The target was a carboxymuconolactone decarboxylase family protein.

Target sequence: MGELTVYSFKVDKEQLDHAKRFFERQGTPLQHSMRDLIGVAADCEKCLELHEEDASLSELQSAFATLLANCKATWYLNSLIREAVMKIAKISKVPLDYISNVLGEAQRVKPAVRRI

Starting binder sequence: SDLERRRERLREVIREIIAMFKNFSENYPSSKKYVDKLIKQAEEIKNDPNMDIEKASKQLLVILIQFHFIVYVFVKFFPFLDNQ

Folding the sequences together gives this model.
Amino acid sequence: MGELTVYSFKVDKEQLDHAKRFFERQGTPLQHSMRDLIGVAADCEKCLELHEEDASLSELQSAFATLLANCKATWYLNSLIREAVMKIAKISKVPLDYISNVLGEAQRVKPAVRRI
Amino acid sequence: SDLERRRERLREVIREIIAMFKNFSENYPSSKKYVDKLIKQAEEIKNDPNMDIEKASKQLLVILIQFHFIVYVFVKFFPFLDNQ
Repeated sequence: MGELTVYSFKVDKEQLDHAKRFFERQGTPLQHSMRDLIGVAADCEKCLELHEEDASLSELQSAFATLLANCKATWYLNSLIREAVMKIAKISKVPLDYISNVLGEAQRVKPAVRRI
Repeated sequence: SDLERRRERLREVIREIIAMFKNFSENYPSSKKYVDKLIKQAEEIKNDPNMDIEKASKQLLVILIQFHFIVYVFVKFFPFLDNQ
């Protein structure tokens, strides 16, 4: 776990009150939902950064497969995306053992995302 | 040829991806603006007669990473739209 920090900004009070009630109805506090959203955005950006740094296809697929395995909140659609990733890997001749090992490691990571 | 065979297999996967994108935008209409951009990008890859398999694969992964984020946002924050 990395170093924690505080980031603050002004928002409309009435909008914030409505948003808090929305997330309470979903069973998740607003603060937890925002941390989860920031985490998903950061994970996506790290994958895009690998692409911009000219990482190999296998490295990019491995990173994205790990991201998908760790995000339980959208598991059904993640499974469709994962299937597409696996098909791309097969066509582009990325070693499936490498991807399988990464998915196995990612399954051992405790999920931070609340369910639907 | 073997290369053209692989290109066509990737085009089949791209068609499946586009179908998934269209289905998602039908279920989450507020996402259509963002998803349509990804569909256009996927179509451009699919329609390239001189497609480079490795380059196309990387581009599709970038598209899928962006789609994953769109899915997370709309499923997590707009669940009541799913019932319309």

All structures and changes in binding described here were computed predictions, not measurements.

## Trial 1: I53T

I53T, in binder helix 3, left predicted binding about the same, and the parent sequence was retained. Ile53 had rested against target Ser92, whereas threonine made no steady contact. Binder Ser57 gained a hydrogen bond to that serine while binder Arg6 lost one to the backbone of target Ile91, so the changes may have balanced out.

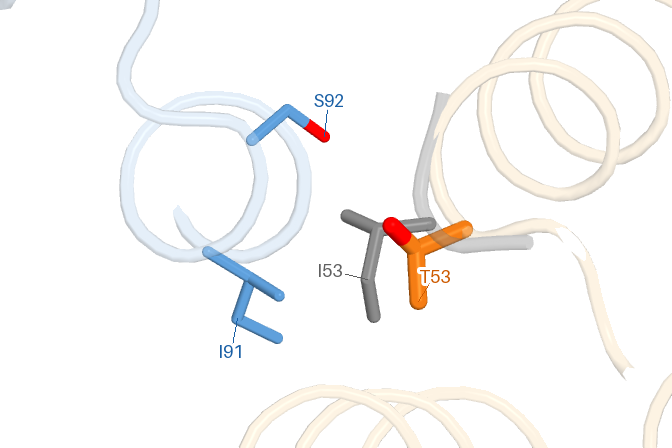
I53T near target Ile91 and Ser92, with the old side chain gray, the new one orange and target residues blue. Each close-up shows one of several predicted models, with close polar atoms joined by dashes; the discussion ignores those that don't recur across predictions.

## Trial 2: F67T

The modelled interaction held steady with F67T in helix 3, which was not adopted. Phe67 had packed against target Ile81, which the smaller threonine hardly reached. The aromatic ring therefore seemed dispensable.

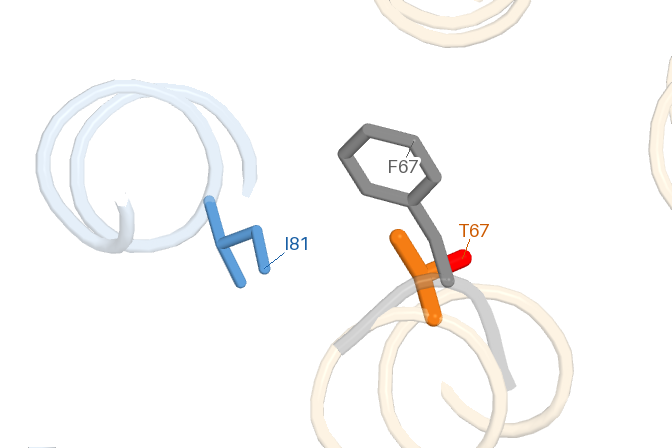
F67T beside target Ile81.

## Trial 3: I65P

I65P, in helix 3, was predicted to diminish binding and was dropped. Ile65 had nestled among target Cys44, Cys47, Leu48 and Phe64, but the variant could not be placed reliably. Proline lacks the backbone hydrogen that helices rely on and probably distorted this one.

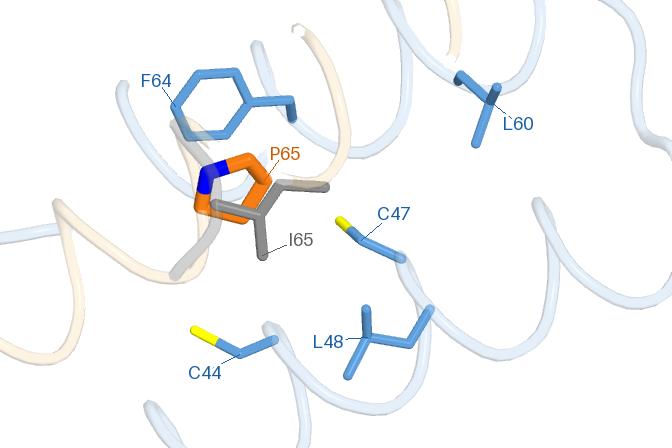
I65P with target Cys44, Cys47, Leu48 and Phe64.

## Trial 4: I65A and H68F

With I65A and H68F in helix 3, the modelled interaction got weaker, so the parent sequence stood. His68 had touched target Phe64, Leu67, Leu68 and Cys71 and hydrogen-bonded to Asn78. Shrinking binder Ile65 may have left a hydrophobic gap, but no dependable bound structure emerged and neither mutation was tested alone.

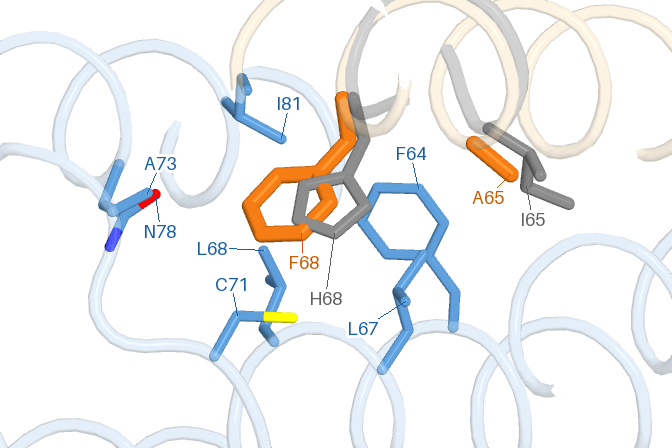
I65A and H68F with target Phe64, Leu67, Leu68, Cys71 and Asn78.

## Trial 5: V13K, L64P and F80Y

Combining V13K in helix 1 with L64P and F80Y in helix 3 was predicted to diminish binding greatly, and the set was discarded. Val13 had contacted target Lys87, Leu64 target Phe64 and Ile81, and Phe80 target Phe22. The variant's placement was uncertain, though a proline within the helix and a lysine facing another lysine were both plausible liabilities.

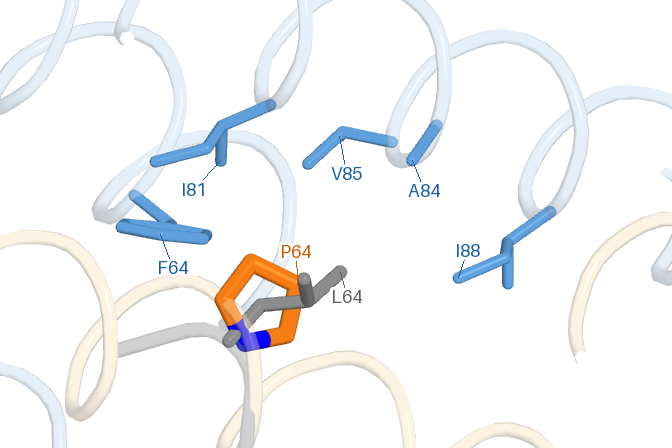
L64P, overlaid on the parent's pose, with target Phe64, Ile81 and Ile88.

## Trial 6: F78S

F78S, late in helix 3, was predicted to boost binding and entered the parent sequence. Neither side chain touched the target steadily, although binder Phe80 gained a contact with target Ala19. The contacts offered no direct explanation.

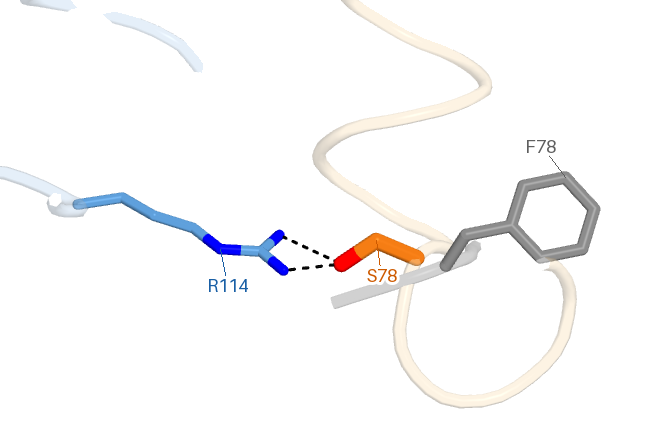
F78S shown with target Arg114.

## Trial 7: L61I

Predicted binding was essentially unchanged by L61I in helix 3, so leucine stayed. Isoleucine kept the contacts with target Leu60, Gln61 and Val85 and added Phe64, while binder Phe80 lost touch with target Phe22. Either hydrophobic shape appeared to fit.

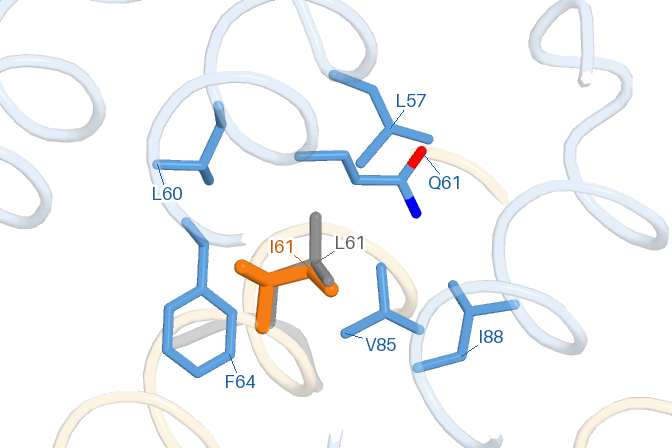
L61I among target Leu60, Gln61, Phe64 and Val85.

## Trial 8: R9E

R9E, in helix 1, made the modelled interaction stronger and was carried forward. Both residues leaned on target Ile91, so contacts did not explain the gain. A negative charge may have better suited a region bearing target Lys87 and Lys93.

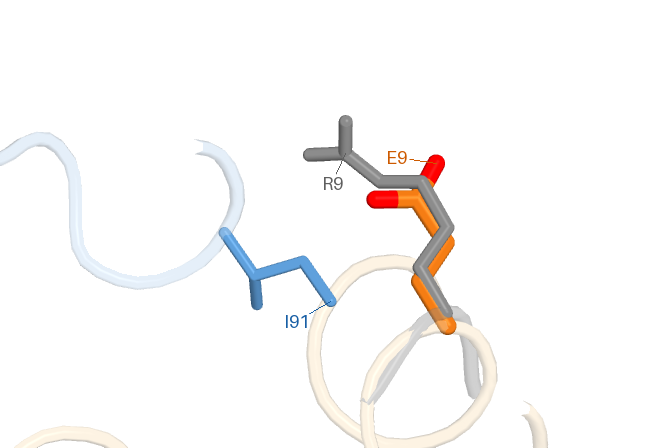
R9E beside target Ile91.

## Trial 9: M20A, F67D and P79L

M20A in helix 1, with F67D and P79L in helix 3, left the modelled interaction much weaker, and none was kept. Met20 had covered target Leu80 and Ile81, Phe67 had met target Ile81, and Pro79 target Phe22. Their replacements only grazed the target. Lost packing and a charge beside a hydrophobic surface were likely costs, but could not be separated.

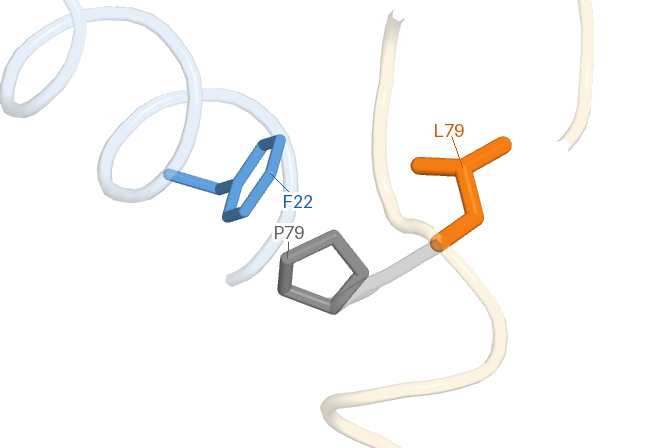
P79L near target Phe22, with the parent binder overlaid on the new pose.

## Trial 10: M20Y and L64M

Together, M20Y in helix 1 and L64M in helix 3 were predicted to boost binding, giving a new parent sequence. Tyr20 kept the contact with target Leu80, lost Ile81 and hydrogen-bonded to the backbone of Leu77. The flexible Met64 retained target Phe64 and Ile81 and also reached Ala84 and Ile88. Either mutation could have outweighed the packing lost elsewhere.

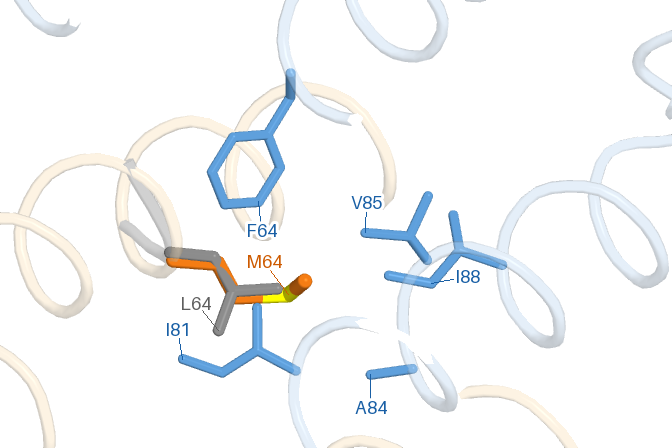
L64M among target Phe64, Ile81, Ala84 and Ile88.

## Trial 11: Y20M, H68F and V71K

The reversion Y20M in helix 1, plus H68F and V71K in helix 3, strengthened the modelled interaction, and all were kept. Met20 regained target Ile81 but gave up the hydrogen bond to the backbone of target Leu77. Lys71 now bonded to that backbone, where valine had simply packed against target Thr74 and Leu77.

Phe68 lost histidine's hydrogen bond to target Asn78 but kept its neighbours and added target Val40 and Cys44. The larger, nonpolar ring plausibly suited this mostly hydrophobic pocket, although its contribution was not isolated.

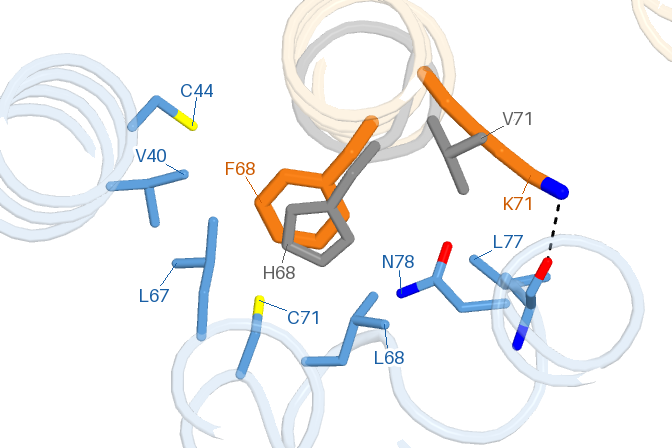
H68F and V71K with target Val40, Cys44, Leu77 and Asn78.

## Trial 12: K58L and K71I

Predicted binding fell sharply with K58L and K71I in helix 3, so both lysines stayed. Leu58 still touched target His51 and Leu57 but lost the salt bridge to Asp54 and the hydrogen bond to the backbone of Ala55. Ile71 packed against target Thr74, Leu77 and Ile81 without lysine's backbone bond. Hydrophobic contact apparently could not replace these polar links.

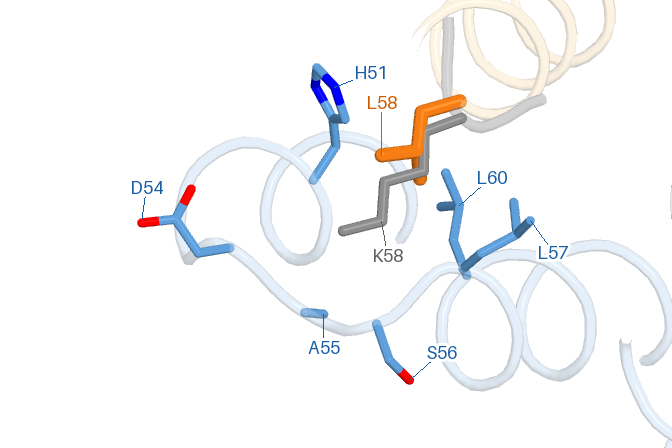
K58L with target His51, Asp54, Ala55 and Leu57.

## Trial 13: L60S

L60S, in helix 3, made little difference to predicted binding and was not retained. Serine largely gave up leucine's contact with target Ile88. Binder Val13 picked up that residue, perhaps compensating.

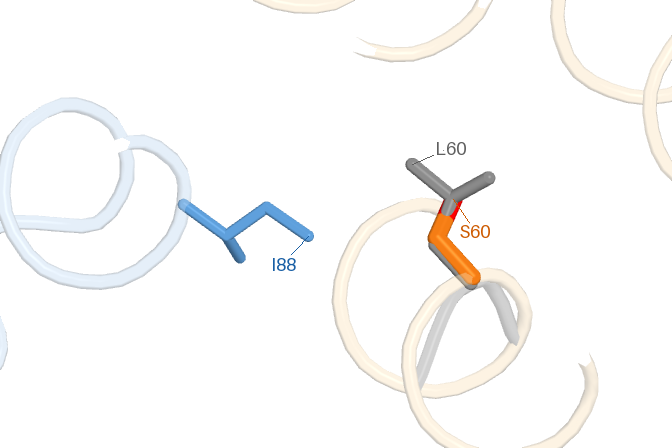
L60S beside target Ile88.

## Trial 14: F67R and F68I

The modelled interaction became far weaker with F67R and F68I in helix 3, and the pair was rejected. No trustworthy bound arrangement was found. Arginine may have been unwelcome beside hydrophobic target Ile81, and isoleucine may have underfilled the pocket where Phe68 had spanned target Val40, Phe64 and their neighbours.

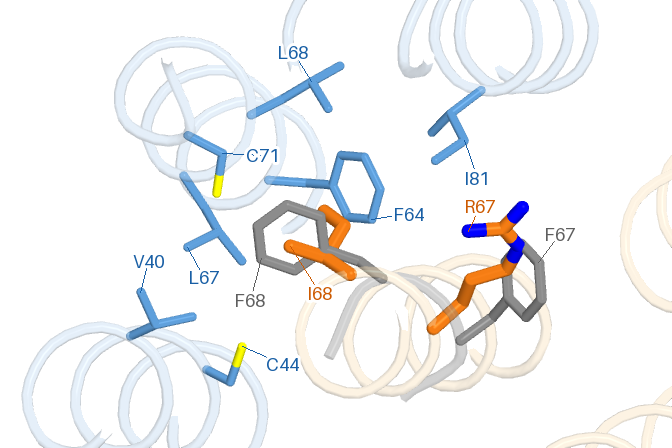
F67R and F68I with target Val40, Cys44, Phe64 and Ile81.

## Trial 15: R6M, L10V and E54D

R6M and L10V in helix 1, with E54D in helix 3, were predicted to diminish binding substantially, leaving the parent sequence in place. Met6 lost arginine's hydrogen bond to the backbone of target Ile91 and its contact with Lys93. Val10 still met target Ile91, while the shorter Asp54 scarcely reached target Leu57, which glutamate had touched. The lost bond was probably not the whole cause, since it had also disappeared without penalty in trial 1.

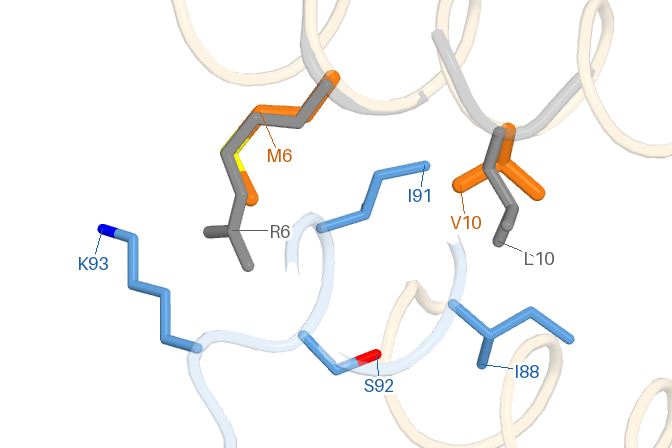
R6M and L10V near target Ile88, Ile91, Ser92 and Lys93.

## Trial 16: V13I

V13I, in helix 1, weakened the modelled interaction and was set aside. Isoleucine kept valine's contact with target Lys87 and added Ile91, but binder Arg6, Leu10 and Ile53 lost their packing against target Lys93, Ile91 and Ser92, respectively. The extra bulk may have displaced these neighbours.

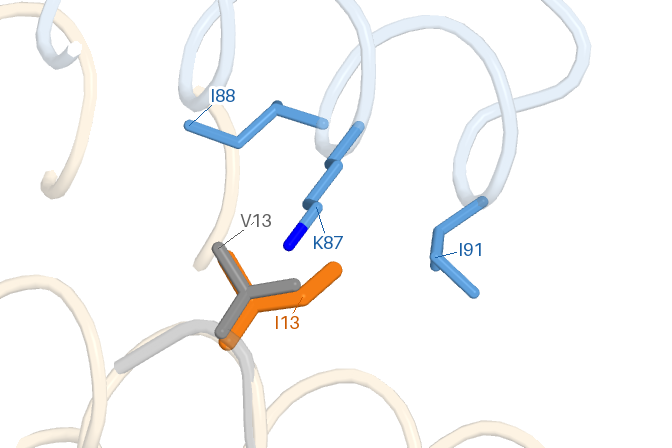
V13I with target Lys87, Ile88 and Ile91.

## The best design and what the predictions favored

The best design came from trial 11 and carried R9E, L64M, H68F, V71K and F78S. Its interface was modelled with confidence, and its predicted binding was far stronger than the starting binder's.

Final binder sequence: SDLERRREELREVIREIIAMFKNFSENYPSSKKYVDKLIKQAEEIKNDPNMDIEKASKQLLVIMIQFFFIKYVFVKFSPFLDNQ

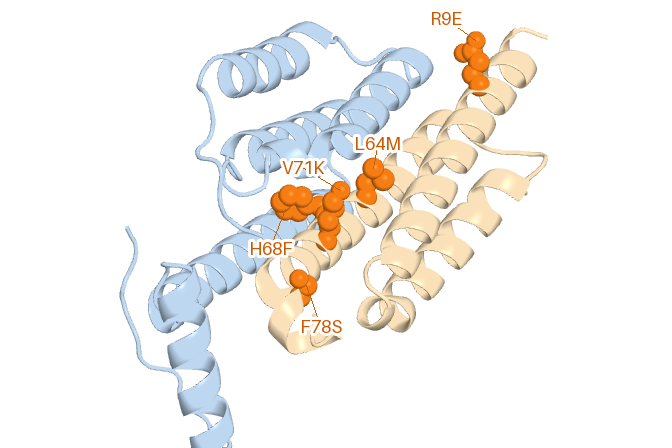
The final complex, with the target pale blue, the binder pale orange and side chains that differ from the start as orange spheres.

The predictions favored a hydrophobic face along binder helix 3. Leu61, Met64, Ile65, Phe68, Phe69 and Tyr72 covered the target surface around Val40, Cys44, Leu60, Phe64 and Ile81, while binder Phe77 and Phe80 reached target Phe23. Lysines at binder positions 58 and 71 supplied polar links to target Asp54 and the backbones of Ala55 and Leu77.

On helix 1, the favored residues were Arg6, Glu9 and Leu10 against target Ile91, a compact Val13 and an acidic Glu16 at target Lys87, and Met20 over target Leu80 and Ile81. Serine was preferred to phenylalanine at binder position 78, and positions 53, 60 and 67 each tolerated a small polar residue.

The predictions argued against proline in the middle of helix 3 and extra bulk at position 13. On the evidence of combined mutations only, they also disfavored a charge at 67, smaller side chains at 20, 65 and 68, and hydrophobic replacements for the lysines at 58 and 71.